The target is an archaeal HEPN domain-containing protein.

Target sequence: MGSAQLAVENYAKAVIAYFRVPSWSHDPSGELLSLLGSIPADAQREAAELADIAKTLAPEHGRATYGEPERGLLPWEVYTRSDAERALELARAASRLTALILSKLGIDP

Starting nanobody, numbered sequentially along the chain: QLQLVESGGGLVQAGGSMRLSCAASRNIGLYKMGWHRQAPGKQRELVAKIIAGFGLYADSVKGRFTISRDNTKNTVYLQMNSLKVEDTAVYYCAALNIKTDRAYWGQGTQVTVSS

Structure prediction before any mutation:
């Protein structure tokens, strides 16, 4: 669902924006993960989960371009778009995670 | 080094249920957790992963399998219902380090579904 993807992209970028100007990527998950060490310890899991949702919903061509290294690193992100049936639930979870993270950074969402 | 130990596998009749457990040697809060399986002669495939409290599943197991996570016990579960002969495989717990995507695997637990 394009609307759910866009919402999650924007949620992840809202967290990134506390630290820097977010990139133009439709998959902000890598940038958010690079900031994990700057996020309070009691919100790092939530930030990682938000990044995972953003990666899960990112456009298919972006995922295919960045295929996983082999040898014990099986693709975690390789599954069908049929999981988009849960896209609204994931977007709602992303909203709650974003609010939590921003709160821990001292920002009222 | 993260260590993962699966348990709960065994022999079960088709239509039956089984619950697998994966005990982690340390806090799993910064790891992506999931279950994979490998049937004889086939490549290892993702079965389920958990994200933000939701399970995401391979199409072949949707509606029958449920993944859950208990961070206070550092344990991940796979509840398998309505088992089919095709579910026969070695089931592996997997954890990916969130920052590095480095994978850690358990030793696997055999699930055999007899008709």
């Amino acid at each position: 669902m394009g609307s759910a993807q866009l919402a999650v992209e924007n949620y992840a970028k809202a967290v990134i924006a506390y630290f820097r100007v977010p990139s133009w990527s439709h998959d902000p998950s890598g940038e958010l993960l690079s900031l994990l060490g700057s996020i309070p310890a009691d919100a790092q899991r939530e930030a990682a989960e938000l990044a995972d949702i953003a990666k899960t919903l990112a456009p298919e061509h972006g995922r295919a371009t960045y295929g996983e290294p082999e040898r014990g690193l099986l693709p975690w992100e390789v599954y069908t778009r049929s999981d988009a049936e849960r896209a609204l639930e994931l977007a709602r979870a992303a909203s709650r995670l974003t609010a939590l993270i921003l709160s821990k950074l001292g920002i009222d969402p | 080094q993260l260590q993962l130990v699966e348990s709960g596998g065994g022999l079960v009749q088709a239509g039956g249920s089984m619950r697998l457990s994966c005990a982690a040697s340390r806090n799993i809060g910064l790891y992506k957790m999931g279950w994979h399986r490998q049937a004889p002669g086939k490549q290892r495939e993702l079965v389920a992963k958990i994200i933000a409290g939701f399970g995401l599943y391979a199409d072949s197991v949707k509606g029958r399998f449920t993944i859950s996570r208990d961070n206070t016990k550092n344990t991940v579960y796979l509840q398998m219902n309505s088992l089919k002969v095709e579910d026969t495989a070695v089931y592996y717990c997997a954890a990916l380090n969130i920052k590095t995507d480095r994978a850690y695997w358990g030793q696997g637990t055999q699930v055999t579904v007899s008709s």

All structures and binding outcomes here are computed, and none has been tested by experiment.

Tyrosine in place of Ile98, in the binder's CDR3, makes predicted binding stronger. Isoleucine rests against target Leu33 and Ala48; tyrosine keeps Ala48 and reaches target Asp52, with which it forms a hydrogen bond. A ring with a polar tip seems to suit this partly acidic helix, and the mutant becomes the template for further edits.

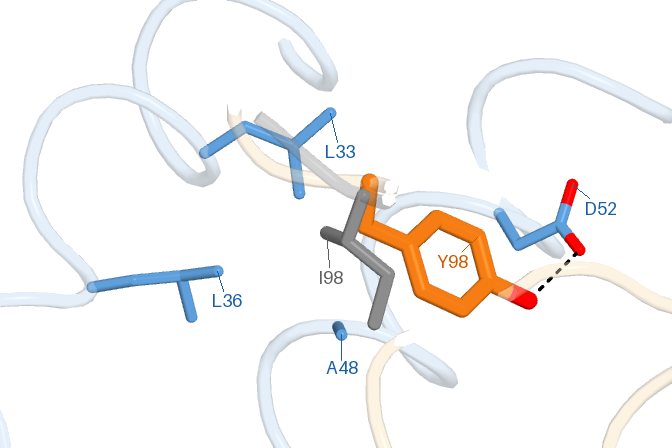
Tyrosine (orange) in place of Ile98 (gray), with target Leu33, Ala48 and Asp52 (blue). These views use one predicted model apiece and draw its polar contacts as dashes; only those that persist from model to model count as bonds in the text.

The predicted effect of arginine in place of Lys49, in CDR2, is positive. Both residues hydrogen-bond to the backbone of target Trp76, but arginine also bonds to target Thr56 and forms salt bridges with Asp52 and Glu77. Its broad guanidinium group probably serves more partners than lysine's amine can. Arg49 joins the template.

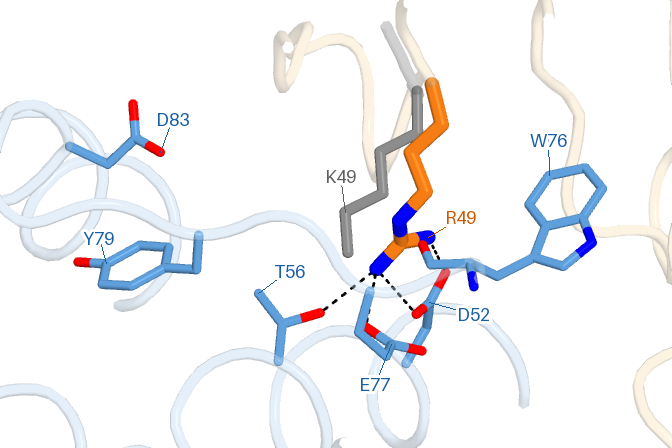
Arginine in place of Lys49, with target Asp52, Thr56, Trp76 and Glu77.

Lysine in place of Arg49, with leucine in place of Tyr98, amounts to a predicted downgrade. The binder shifts, and lysine trades arginine's links to target Asp52, Thr56 and Glu77 for a salt bridge with Asp83. Leucine still touches target Asp52 but cannot hydrogen-bond to it. Either loss could be responsible, and the template stands.

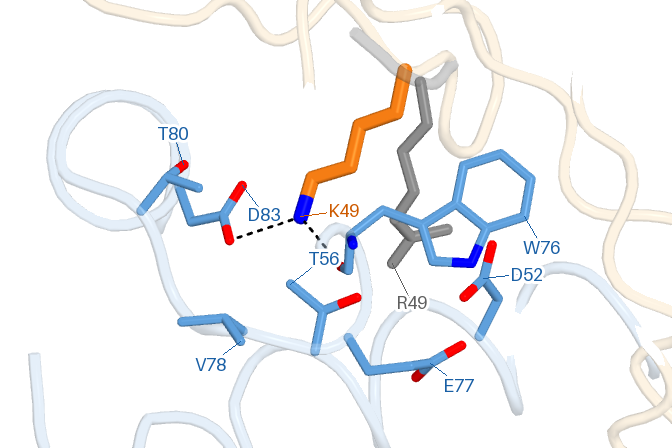
Lysine in place of Arg49, with target Asp52, Thr56, Glu77 and Asp83.

For valine in place of Lys32, in CDR1, the prediction is worse binding. Lysine lies against target Asp52 and Trp76 and pairs with Glu77, whereas valine only grazes Asp52. Binder Arg49 also loses its bond to the target backbone. This acidic patch appears to favor lysine's length and charge, and Lys32 stays.

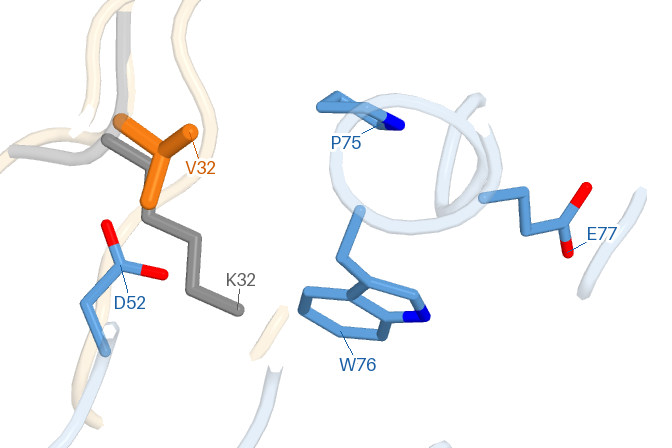
Valine in place of Lys32, with target Asp52, Trp76 and Glu77.

Glutamine in place of Leu30 (CDR1) and lysine in place of Ala103 (CDR3) together make modelled binding weaker. Glutamine gives up leucine's contact with target Gln44, while lysine reaches target Gly72. The binder moves, and its Arg49 and Ala94 each lose an interaction with target Trp76. The cost cannot be assigned to one edit, and neither is kept.

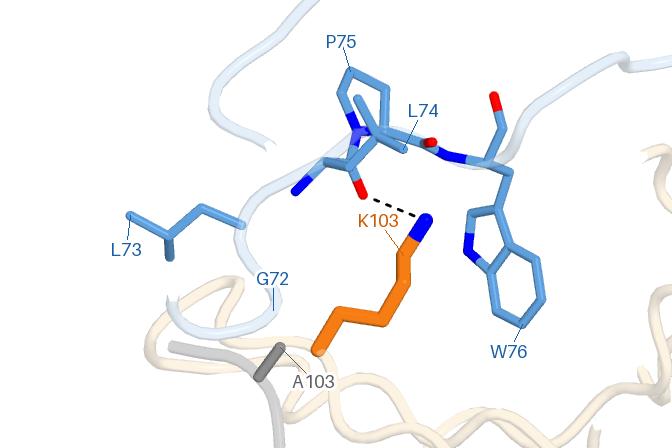
Lysine in place of Ala103, with the target stretch from Gly72 to Trp76.

The computed effect of tyrosine in place of Ile51, in CDR2, is negative. Isoleucine sits on target Asp52 and Ile53, while tyrosine meets Glu49, Ile53 and Leu90 in a shifted pose. New bonds form to target Glu49 and Arg86, but binder Arg49 lets go of target Asp52 and Thr56. The ring may be too bulky here, and the template is unchanged.

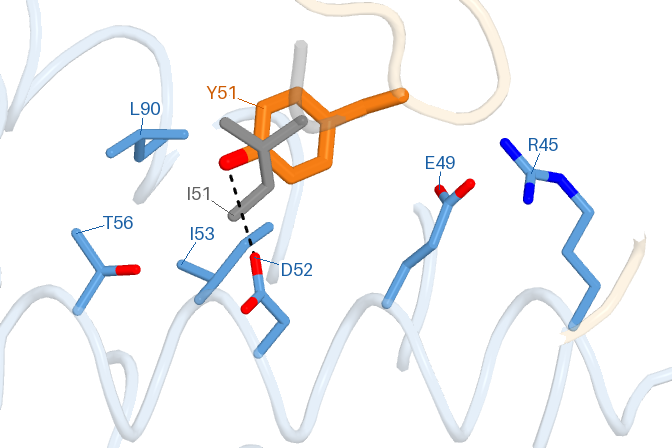
Tyrosine in place of Ile51, with target Glu49, Asp52, Ile53 and Leu90.

Glutamate in place of Phe54 (CDR2), with threonine in place of Ala103, can be read as a predicted upgrade. Phenylalanine lies against target Arg86, Glu89 and Leu90; glutamate turns the Arg86 contact into a salt bridge, although it sits near the like charge of Glu89. Threonine, like alanine, hardly meets the target, and the backbone of binder Ala52 gains a hydrogen bond to target Glu49. Both edits enter the template, their separate contributions unknown.

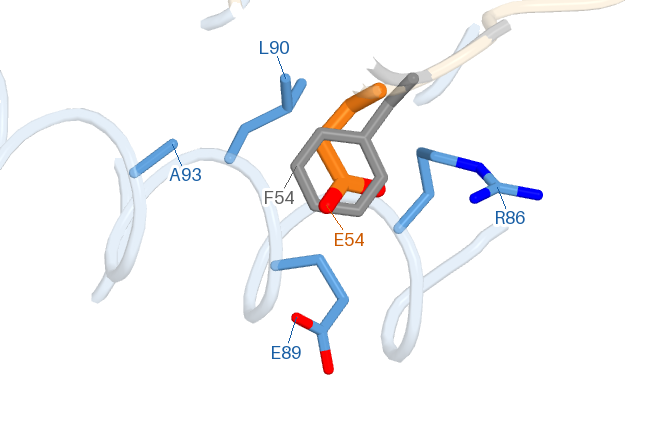
Glutamate in place of Phe54, with target Arg86, Glu89 and Leu90.

For valine in place of Met33 (CDR1) with alanine in place of Gly55 (CDR2), much worse binding is expected. In the template, methionine only brushes target Trp76, and the glycine backbone hydrogen-bonds to target Arg86. The mutant cannot be placed reliably on the target, so its contacts offer no explanation, and it is set aside.

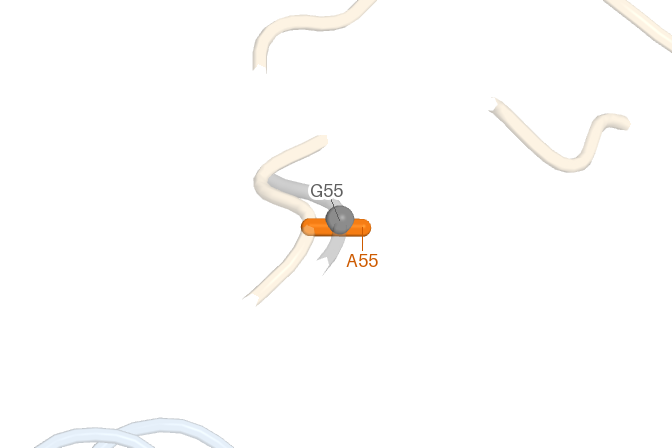
Alanine in place of Gly55, laid onto the template's pose, with no target residue near enough to draw.

Leucine in place of Tyr98, now alone, makes predicted binding much weaker. Leucine settles against target Leu33 and Ala48, as the original isoleucine does, and the hydrogen bond to Asp52 disappears. Binder Ala52 also parts from target Glu49. Hydrophobic contact alone seems a poor substitute, and Tyr98 remains.

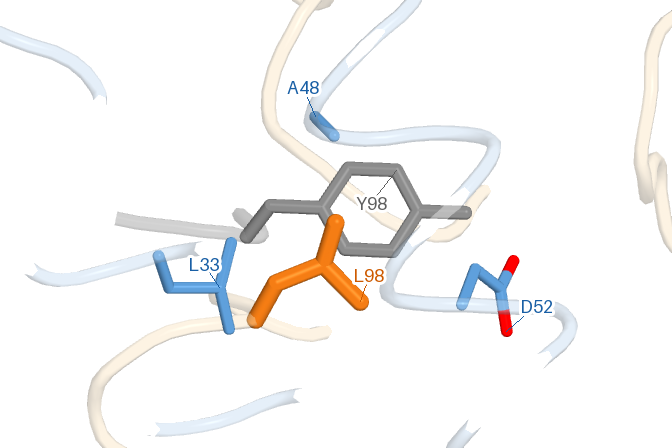
Leucine in place of Tyr98, with target Leu33, Ala48 and Asp52.

The modelled effect of phenylalanine in place of Tyr57, in CDR2, is about neutral. Tyrosine only skims target Val78 and Arg86, and phenylalanine skims Val78, so the hydroxyl appears to contribute little. The template keeps its tyrosine.

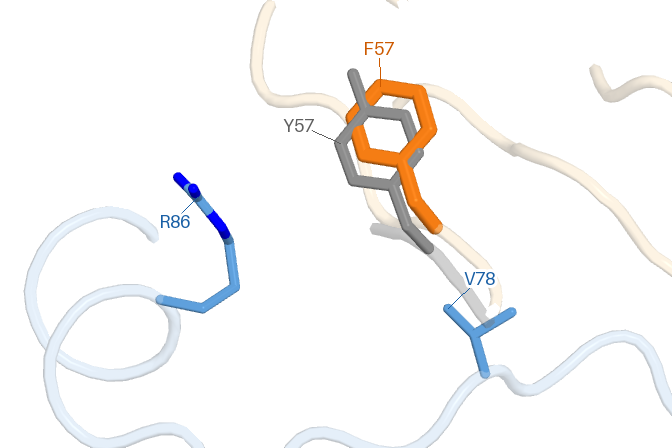
Phenylalanine in place of Tyr57, with target Val78 and Arg86.

Leucine in place of Arg49, with threonine in place of Tyr98, represents a large predicted downgrade and is not kept. No dependable bound structure emerges. Leucine cannot supply arginine's polar bonds to target Asp52, Thr56 and Trp76, and threonine is probably too short to reach Asp52 as tyrosine does, but the two effects cannot be separated.

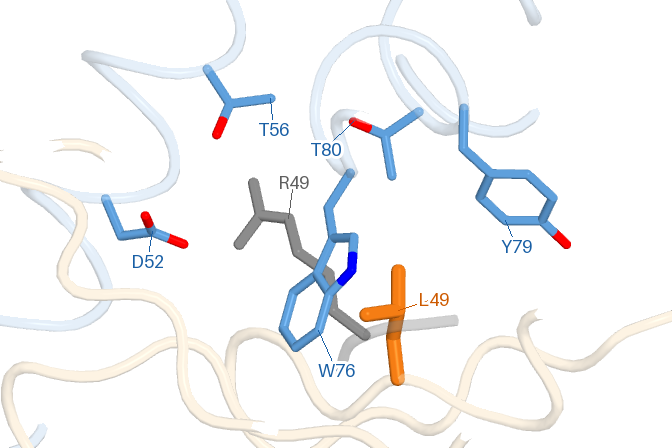
Leucine in place of Arg49, with target Asp52, Thr56 and Trp76.

For tryptophan in place of Lys32 with glycine in place of Tyr98, the prediction is far worse binding. The edits remove lysine's salt bridge and tyrosine's hydrogen bond, both directed at target Asp52 in this template. That shared loss is a plausible cause, although the mutant's position is too uncertain to confirm it. The template stands.

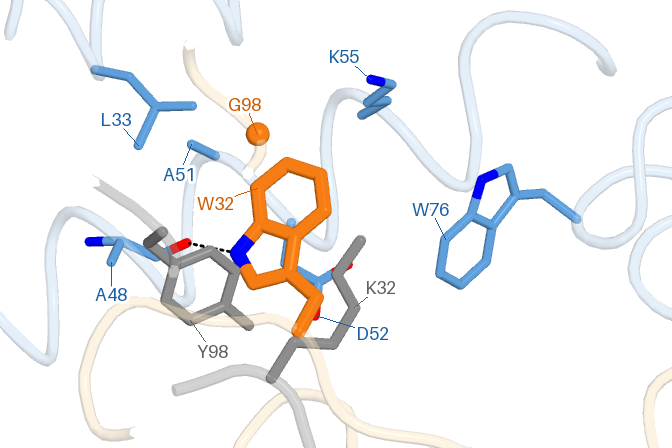
Tryptophan in place of Lys32 and glycine in place of Tyr98, with target Ala48, Asp52 and Trp76.

Glutamate in place of Tyr98 makes computed binding much weaker. It touches target Leu33, but brings a negative charge close to Asp52, where tyrosine offers a hydrogen bond. Repulsion probably adds to the loss of the ring, and the edit is dropped.

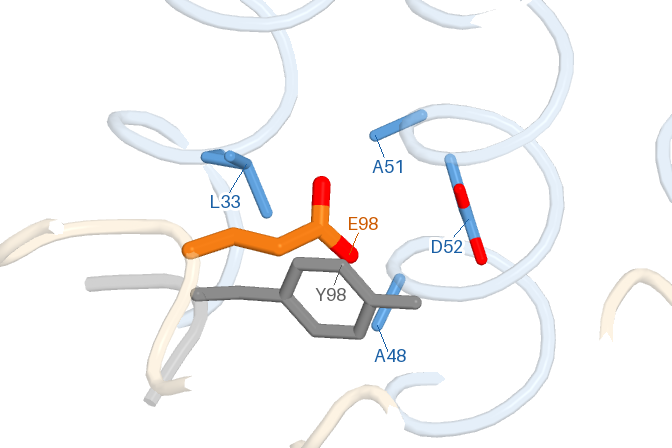
Glutamate in place of Tyr98, with the template laid onto the new pose, beside target Leu33, Ala48 and Asp52.

The predicted effect of valine in place of both Ile51 and Glu54 is positive. Binder Val51 keeps isoleucine's contacts with target Asp52 and Ile53 and adds Glu49. Binder Val54 forgoes the salt bridge to target Arg86 but stays against Glu89 and Leu90, without setting one acid beside another. A better fit, relief of repulsion or both may explain the gain, and both valines pass into the template.

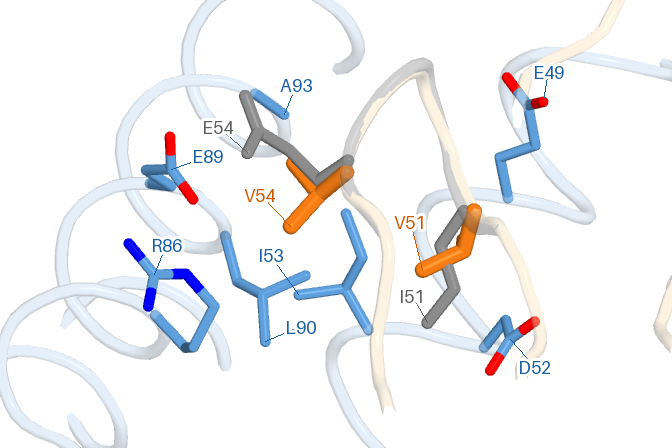
Valine in place of Ile51 and Glu54, with target Glu49, Ile53, Glu89 and Leu90.

Tyrosine in place of Lys32 amounts to a large modelled downgrade. Lysine lies against target Trp76, whereas tyrosine turns to Ala48 and Asp52 and hydrogen-bonds to the Ala48 backbone. Meanwhile binder His36 loses target Pro75 and Trp76, and binder Leu30 loses target Gln44. The new bond apparently cannot repay the lost charge and loop contacts, so lysine is retained.

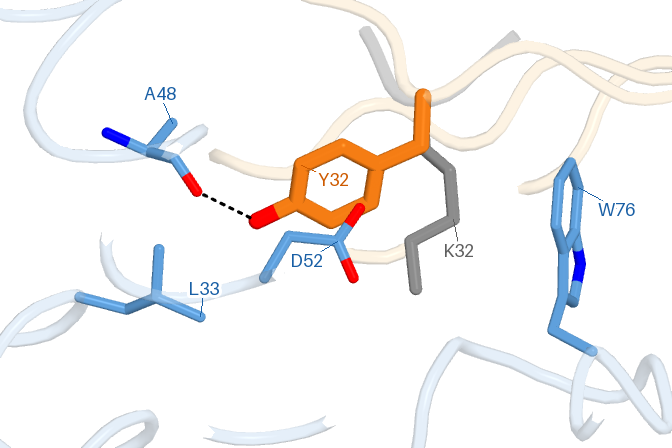
Tyrosine in place of Lys32, with target Ala48, Asp52 and Trp76.

For serine in place of Gly55 with glycine in place of Leu96 (CDR3), far worse binding is expected. One edit adds a side chain where glycine only just meets target Arg86, and the other removes a side chain that rests on target Trp76. Without a trustworthy model of the complex, either could be the cause, and neither is carried forward.

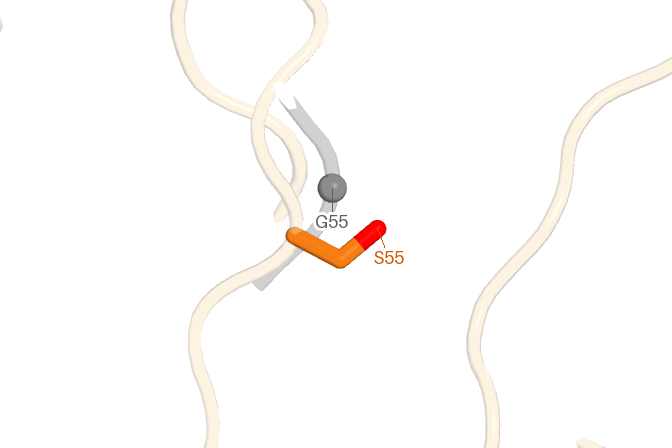
Serine in place of Gly55, with no target residue near enough to draw.

Aspartate in place of Gly55 makes predicted binding much weaker, and again the binder finds no reliable position. Glycine's marginal contact with target Arg86 does not explain so large an effect. Since every mutant with a side chain here fares badly, CDR2 may need a backbone shape that glycine adopts most easily. Gly55 stays.

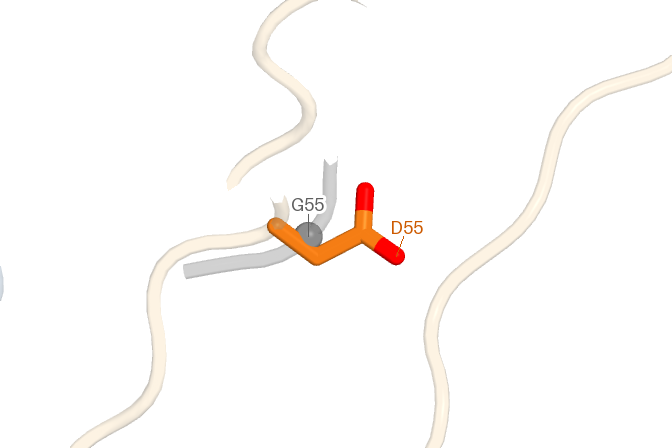
Aspartate in place of Gly55, laid onto the template's pose, with no target residue near enough to draw.

The computed effect of phenylalanine in place of Leu56, in CDR2, is strongly negative. Leucine lies against target Tyr79 and Arg86; phenylalanine keeps Arg86 but leaves Tyr79 for Thr56 and Leu90. Binder His36 loses its bond to target Pro75, and binder Val51 its contact with target Glu49. The larger ring may disturb the fit elsewhere, and leucine is kept.

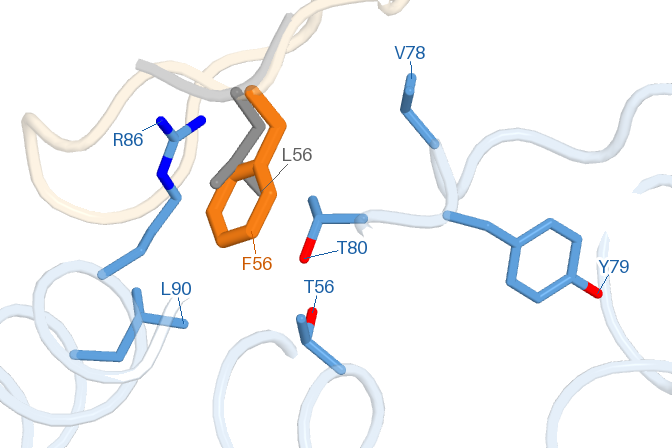
Phenylalanine in place of Leu56, with target Thr56, Tyr79, Arg86 and Leu90.

Leucine in place of Ala95, in CDR3, can be read as a large predicted downgrade and is not adopted. Both residues scarcely reach target Trp76, so direct contact does not account for it. Binder His36 loses target Trp76 and binder Val51 loses target Ile53, suggesting that the added bulk acts through the nanobody's own structure.

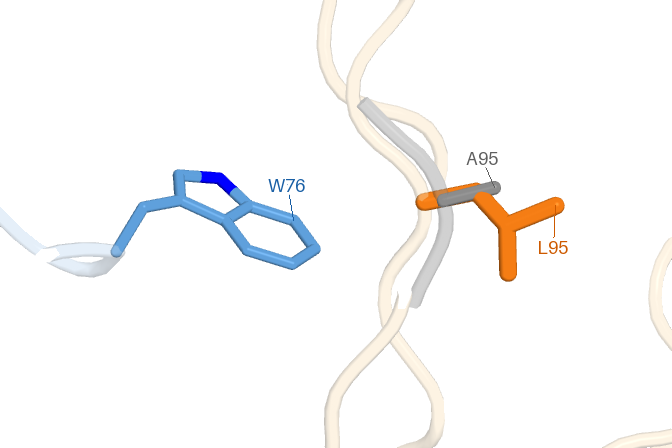
Leucine in place of Ala95, with target Trp76.

The best design is therefore the template carrying Arg49, Val51, Val54, Tyr98 and Thr103. Its interface is modelled with confidence, and it is predicted to bind far better than the starting nanobody.

Final sequence: QLQLVESGGGLVQAGGSMRLSCAASRNIGLYKMGWHRQAPGKQRELVARIVAGVGLYADSVKGRFTISRDNTKNTVYLQMNSLKVEDTAVYYCAALNYKTDRTYWGQGTQVTVSS

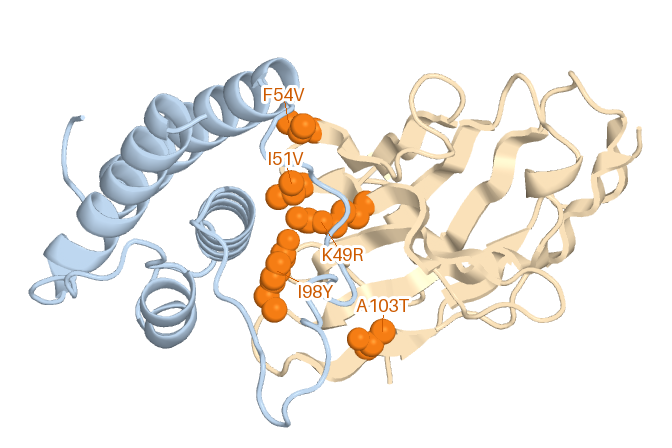
The final complex, with the target pale blue, the binder pale orange and side chains that differ from the start as orange spheres.

The predictions favor a binder that holds both the helix bearing target Asp52 and the loop bearing target Trp76. Arginine at binder position 49 links the two, and tyrosine at 98 offers Asp52 both a ring and a hydrogen bond. Binder Lys32, His36, Leu46, Ala94 and Leu96 gather around target Trp76, with lysine preferred at 32 over both valine and tyrosine. In CDR2, modest aliphatic side chains do best: valines at 51 and 54, tested only together, and leucine at 56. The predictions argue against aromatic rings at binder positions 32, 51 and 56, an acidic or aliphatic residue at 98, and enlarging Gly55 or Ala95, even though these two hardly meet the target.